Researcher: The target is FixK, a transcriptional regulator from Chryseobacterium, possibly just one domain of it.

Target sequence: MIIEEALVSFGAEIKEYKAGEIIFREGEFSTFYYQIKEGQIKLNNYTEDGKEFIQNIFSNGHSFGESLLFVDRPYPMNATAIKDSYILRLPKSNFFKSDQGKPGSLPECLSVYGRKNVL

The starting design is a 91-residue minibinder: QIDEEEYRRLRNRRRRLRIYREYFEIFEEASKKFKKRIDKLKEAADRLSKKGGGNKEAYEYKKLLLKLLERILKRFLNDFKEQKEIYKKLQ

The two are predicted to dock like this:
């Protein structure tokens, strides 16, 4: 389980999605890492007739769509809130910033983790 | 009469299978990319620890990001196993 304090320290924001609201659509390219703080998300798509089929349903603590973070391909499925949901989302670029090896950008993040040693 | 319903069923099944197949291709590519990224971070963290005390902040940040990425990969591989079972049922 990934602790939400860690995600917030890396720059995650909480965004509310109402029941039925689409978080991302098939064909879009990923810009965020998503994790459910509270709620329920389906990965769904539609037949050519418009009939829904659901690939996955996820709830609290689960991530979704993360397979596309490092892959230059569009989402193959929609992500839709089944009920009112609070979603942690972390900009994709924040994963690459740490890869450059430039320190001093997020000292508060290191301070929180170093003292608690939690993950 | 029946041919049209069967044609619709086959077309819908074909689209579902294509989407799941595309998803499996993405899972395989993503798995390799996650592992490569984790290996690069391990190498970078190792280099920082061997330089001796100079940049503790960068080292600790990379260790935390490693933990994050490793947990994402673990969940991802578990989801992949579940998706394989769904795909088998559709064939």
């Amino acid at each position: 389980m990934i602790i939400e304090e860690a995600l917030v320290s890396f720059g995650a924001e909480i965004k509310e999605y109402k029941a039925g609201e689409i978080i991302f659509r098939e064909g879009e390219f990923s810009t965020f890492y998503y994790q459910i703080k509270e709620g329920q998300i389906k990965l769904n798509n539609y037949t050519e007739d418009g009939k829904e089929f659901i690939q996955n349903i996820f709830s609290n603590g689960h991530s979704f769509g993360e397979s596309l973070l490092f892959v230059d391909r569009p989402y193959p499925m929609n992500a839709t809130a089944i009920k009112d949901s609070y979603i942690l989302r972390l900009p994709k670029s924040n994963f690459f910033k740490s890869d450059q090896g430039k320190p001093g950008s997020l000292p508060e993040c290191l301070s929180v983790y170093g003292r608690k040693n939690v993950l | 009469q029946i041919d049209e319903e069967e044609y619709r069923r086959l077309r819908n099944r074909r689209r579902r299978l294509r989407i799941y197949r595309e998803y499996f291709e993405i899972f395989e590519e993503a798995s390799k990319k996650f592992k490569k990224r984790i290996d690069k971070l391990k190498e970078a963290a190792d280099r920082l620890s061997k330089k001796g005390g100079g940049n503790k902040e960068a080292y600790e940040y990379k260790k935390l990001l490693l933990k994050l990425l490793e947990r994402i990969l673990k969940r991802f591989l578990n989801d992949f196993k579940e998706q394989k079972e769904i795909y088998k049922k559709l064939q």

Where does it sit?

Modeller: Its first helix runs across the target's F53, P76 and F70, and its second covers a hydrophobic patch around the target's F10 and F95. All structures and binding changes here are computed, not measured.

Researcher: The first step mutates the binder's E57, which grazes target L110. Would E57K improve binding?

Modeller: Probably not; it looks unchanged. The lysine finds no lasting partner, so charge seems unimportant here. The start remains the working design.

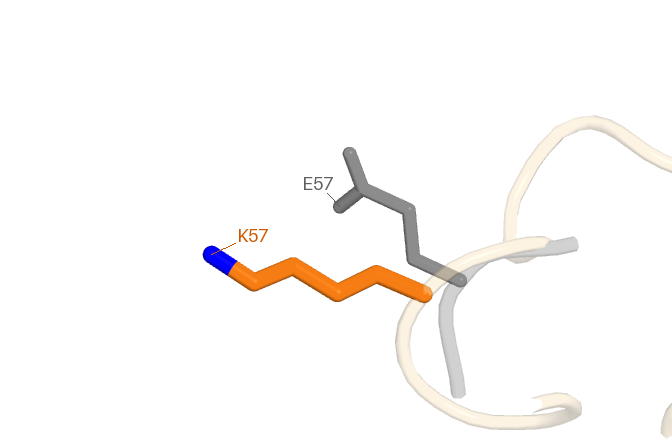
E57K, with the old binder overlaid on the new pose and no target residue near enough to draw; close-ups show old side chains gray, new ones orange and target residues blue. These views use one predicted model apiece and draw its polar contacts as dashes; the text counts only contacts that most of the models share.

Researcher: Y61 lies against target F10, S98, L106 and L110. Is Y61R predicted to bind worse?

Modeller: No, about equally. Arginine keeps the F10 contact and hydrogen-bonds to the target's S9 backbone, perhaps offsetting the lost ring packing.

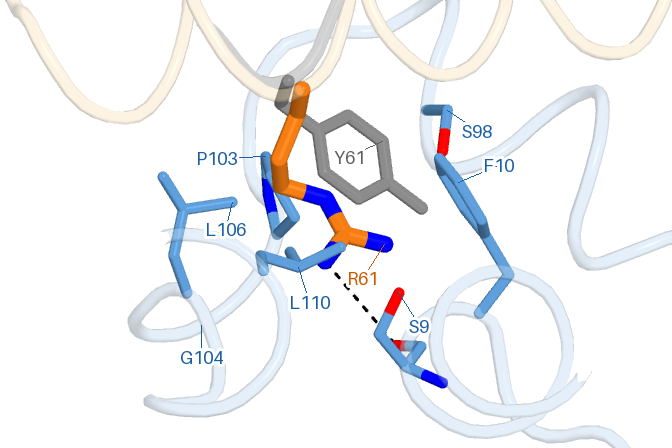
Y61R with target S9, F10, S98, L106 and L110.

Researcher: K67 rests on target L119. Is it correct that K67R should outperform the working design?

Modeller: No, predicted performance is on par. Arginine only brushes target N117, suggesting the L119 contact contributes little.

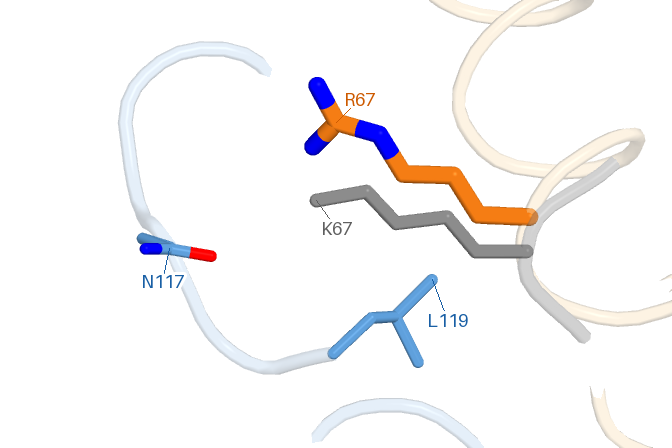
K67R with target N117 and L119.

Researcher: N12 touches target T47 and hydrogen-bonds to D49, while E25 forms a salt bridge with target R73. Would N12Y with E25Q bind weaker or stronger?

Modeller: Probably neither. Tyrosine lies against target T47, K51 and F53, while glutamine hardly reaches R73. The added packing may balance the lost polar bonds.

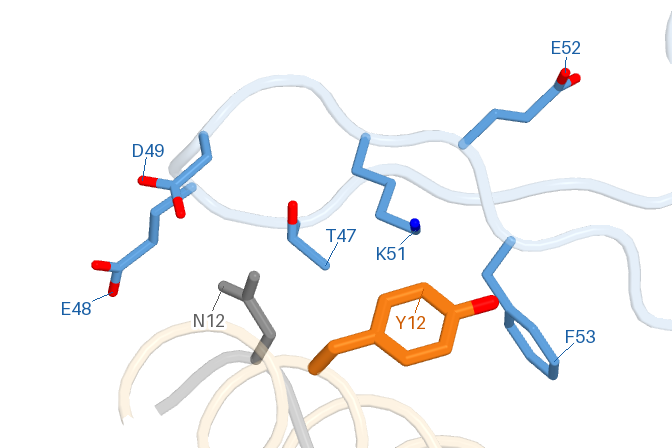
N12Y with target T47, D49, K51 and F53.

Researcher: I26 contacts target S67, L68, R73 and P76. The binder's own L68 contacts target I2, L7, F10 and F95. Is I26M with L68F neutral?

Modeller: No, it's predicted to be detrimental, so we drop it. Methionine loses S67, and phenylalanine trades L7 and F10 for target Y33. Either may fit less snugly than the branched residue it replaces.

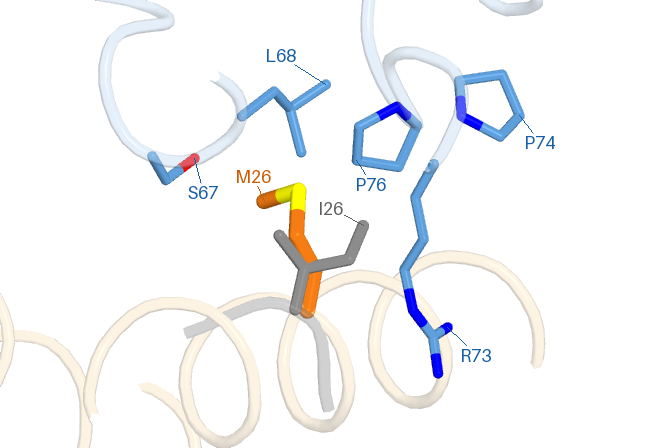
I26M with target S67, L68, R73 and P76.

Researcher: R8 forms a salt bridge with target D49, and the binder's L69 sits on target F70 and F95. Would R8K with L69A make the binder better?

Modeller: Probably not; it looks worse. Lysine scarcely reaches D49, alanine loses both aromatic partners, and the pose shifts. A hydrophobic gap could explain it, though the weakened charge pair could also contribute.

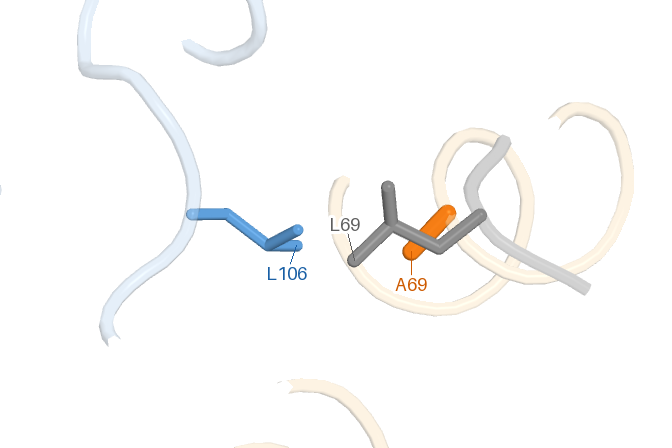
L69A with target L106, the old binder overlaid on the new pose.

Researcher: Y20 leans on target Q55, and the binder's loop residue N55 has no stable contact. Is Y20L with N55A expected to bind worse?

Modeller: No, about equally. Leucine only skims Q55 and alanine stays off the target. Small contact gains and losses elsewhere may cancel.

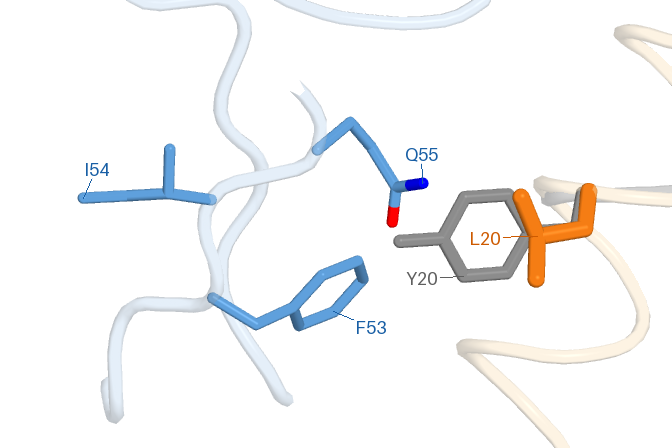
Y20L with target F53, I54 and Q55.

Researcher: L64 touches target F10 and Y113. R71 touches target I2 and hydrogen-bonds to the backbones of M1 and L119. Should L64I with R71A outperform the working design?

Modeller: No, the prediction is on par. Isoleucine covers target A6 and F10, and alanine retains I2. The arginine's hydrogen bonds appear dispensable.

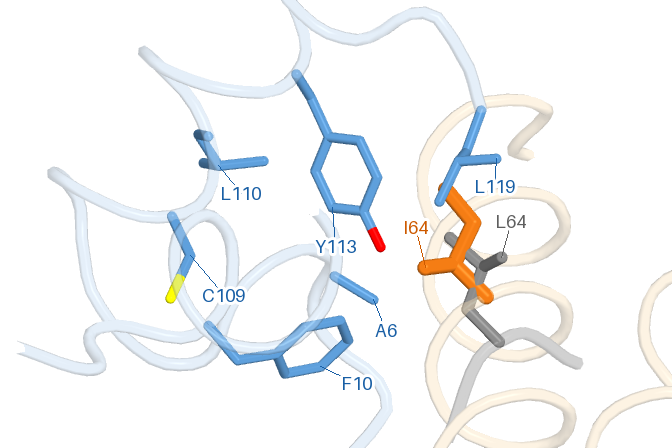
L64I with target A6, F10 and Y113.

Researcher: F76 rests on target S67. Would F76L bind weaker or stronger?

Modeller: Stronger, most likely. Leucine contacts both E66 and S67 on the target, and binder L65 gains target S98. The smaller side chain may let the helix settle better. F76L enters the working design.

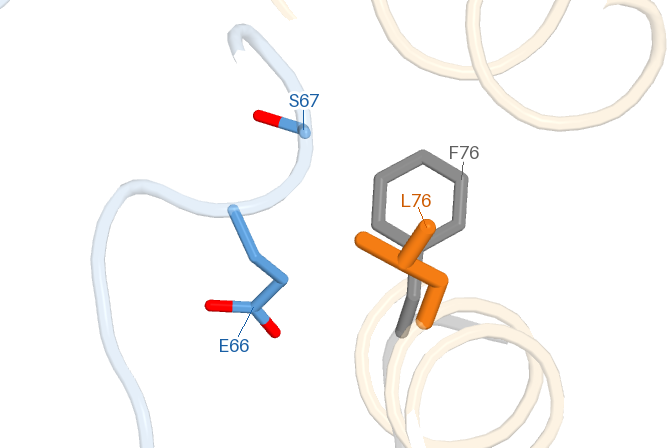
F76L with target E66 and S67.

Researcher: K36 has no regular partner, and R71 now touches just target I2. Is K36R with R71H neutral?

Modeller: Yes, in the prediction. R36 stays off the target, and histidine lies on target I3 instead, apparently an even exchange. Neither is kept.

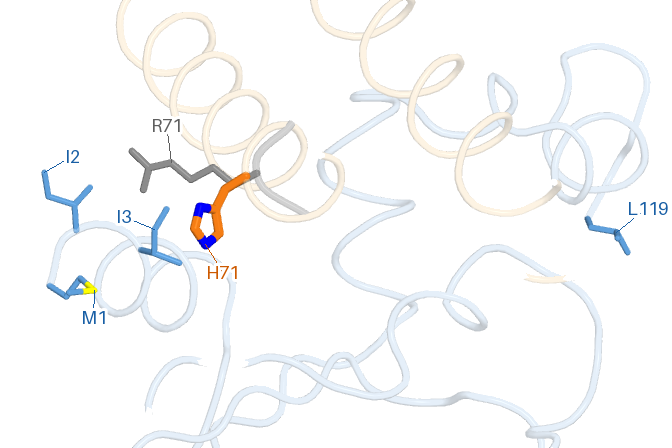
R71H with target M1, I2, I3 and L119.

Researcher: E29 touches target V71 and forms a salt bridge with R73, while F34 sits against target L69 and F70. Would E29A with F34W improve binding?

Modeller: Probably not; it looks far worse. No reliable pose emerges, so there are no new contacts to read. Losing the charge pair, crowding F70 with tryptophan, or both might be responsible.

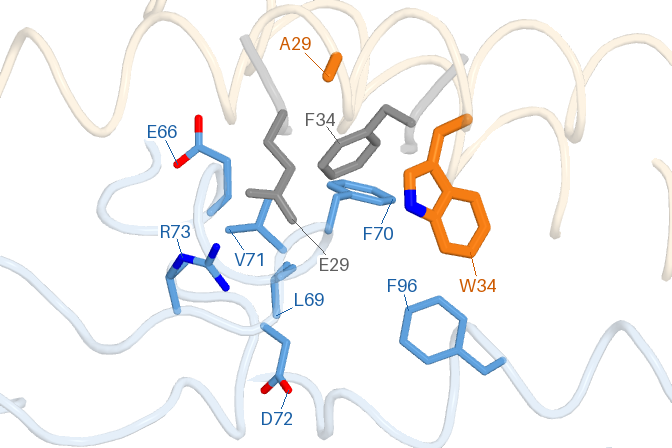
E29A and F34W with target L69, F70, V71 and R73.

Researcher: E29 has those same partners, and R37 lies against target F70 and F96. Is E29K with R37P predicted to bind worse?

Modeller: Yes, far worse, again without a trustworthy pose. Lysine could repel target R73, and proline could disrupt the helix. Both of these steps remove E29, but neither isolates it.

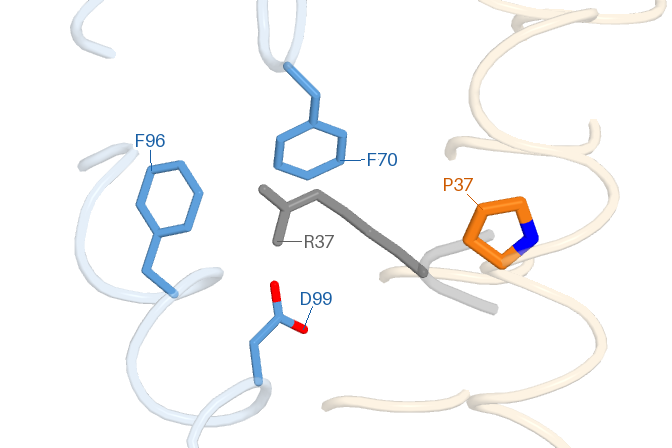
R37P with target F70, F96 and D99, the variant overlaid on the earlier design's pose.

Researcher: Neither K40 nor E57 holds a contact in the working design. Is it correct that K40L with E57K should outperform it?

Modeller: No, they're predicted to be on par. Neither replacement engages the target, which probably explains the indifference.

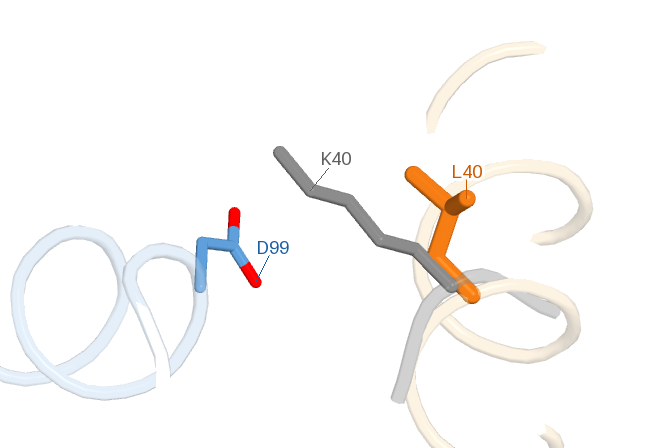
K40L with target D99.

Researcher: Binder L68 touches target I2, L7, F10 and F95, and L76 touches target E66 and S67. Would L68Q with L76F bind weaker or stronger?

Modeller: Weaker, most likely. Glutamine only brushes target M1, I2 and I3, and phenylalanine loses E66. A polar amide plausibly suits the hydrophobic patch poorly, but undoing F76L could itself explain the decline. Both leucines stay.

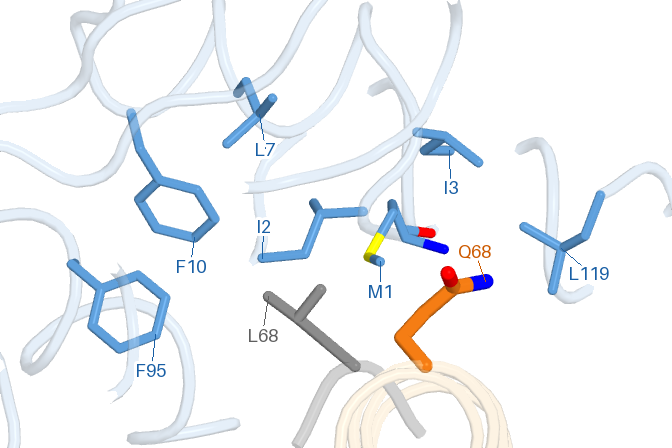
L68Q with target I2, L7, F10 and F95.

Researcher: Y20 leans on target Q55. R75 now lies against target H62 and S63, hydrogen-bonding to S63 and the G61 backbone. Is Y20F with R75Q neutral?

Modeller: No, it's predicted to be beneficial, and both join the working design. Phenylalanine keeps Q55, while glutamine hydrogen-bonds to target H62, S63 and E66. Its shorter side chain may fit this polar stretch better, but the mutations' effects can't be separated.

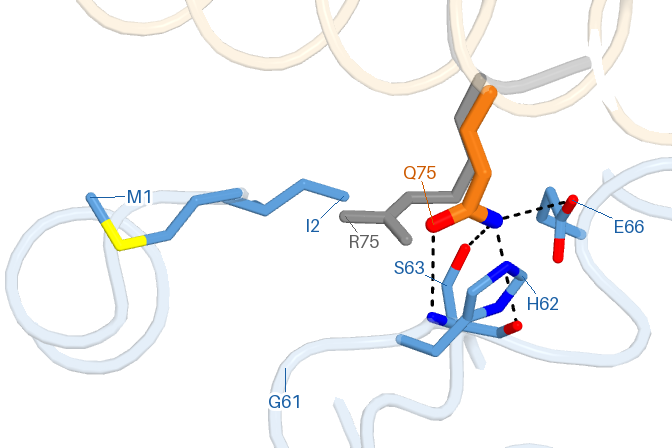
R75Q with target G61, H62, S63 and E66.

Researcher: Q75 now makes those hydrogen bonds. Would Q75M make the binder better?

Modeller: Probably not; it looks unchanged. Methionine simply rests on target H62, so the hydrogen bonds seem inessential. Fit may matter more than polarity here. Q75 stays.

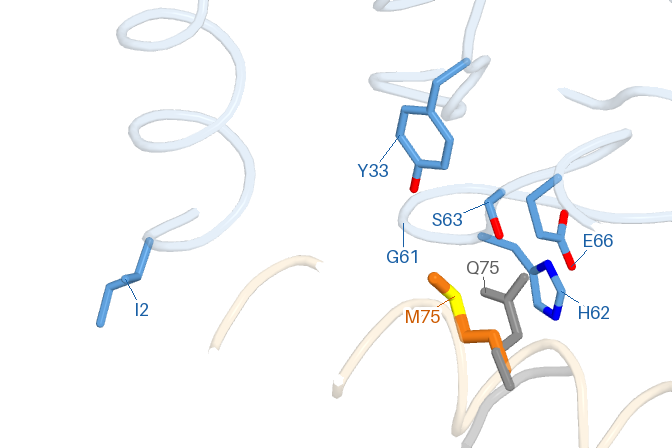
Q75M with target H62, S63 and E66.

Researcher: L65 contacts target F10 and F95, while R71 now has no steady partner. Is L65M with R71H expected to bind worse?

Modeller: No, better, so both are carried forward. Methionine keeps both aromatics and adds target S98, histidine meets target I3, and binder I72 regains F95. Methionine's reach may help, since R71H brought no gain alongside K36R, but neither mutation appears alone.

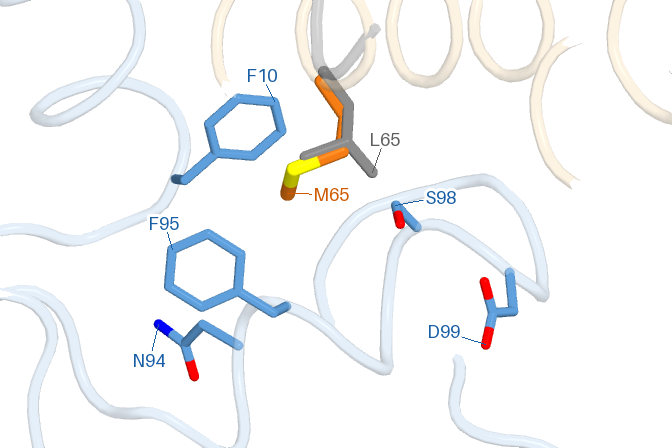
L65M with target F10, F95 and S98.

Researcher: K36 still has no partner, and Y61 now touches target F10, S98, G101 and P103. Should K36R with Y61R outperform the working design?

Modeller: No, the prediction is on par. R36 remains unengaged, while R61 keeps F10 and hydrogen-bonds to target S9, seemingly another even trade. Neither is kept.

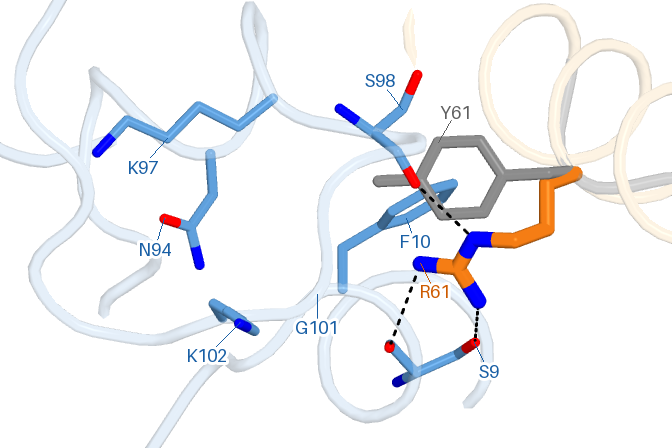
Y61R with target S9, F10, S98 and G101.

Researcher: Which design comes out best overall?

Modeller: The one carrying Y20F, L65M, R71H, R75Q and F76L. It has a confidently modelled interface and is predicted to bind far better than the start.

Final sequence: QIDEEEYRRLRNRRRRLRIFREYFEIFEEASKKFKKRIDKLKEAADRLSKKGGGNKEAYEYKKLMLKLLEHILKQLLNDFKEQKEIYKKLQ

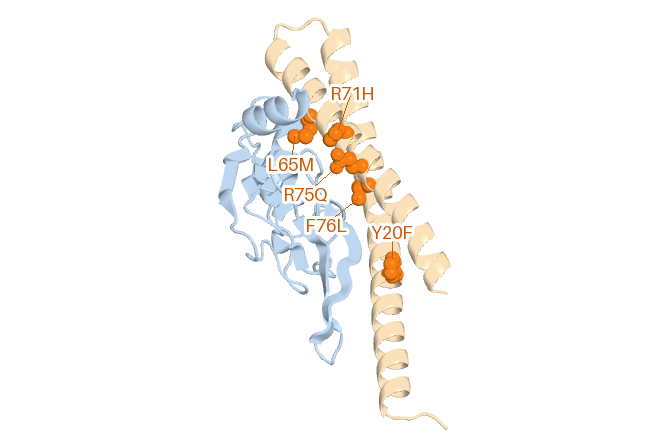
The final complex, with the target pale blue, the binder pale orange and side chains that differ from the start as orange spheres.

Researcher: What does this target want from a binder?

Modeller: The predictions favor aliphatic side chains over the target's F10, F70 and F95, supplied by binder L64, M65, L68, L69 and I72. They prefer leucine to phenylalanine at binder position 76, beside target S67. At 75, glutamine and methionine serve about equally against target H62.

Along the first helix, they favor retaining binder I26 against target P76, E29 near V71 and R73, and F34 and R37 against F70. Binder I19 and F20 cover target F53 and Q55 respectively, while R11 and R15 pair with target E48 and E26. Binder positions 36, 40, 57, 61 and 67 tolerate the replacements tried.

The changes to avoid all come in pairs, so blame is uncertain. The predictions caution against aromatic or polar residues at binder position 68, alanine at 69, and above all replacing E29 while putting tryptophan at 34 or proline at 37.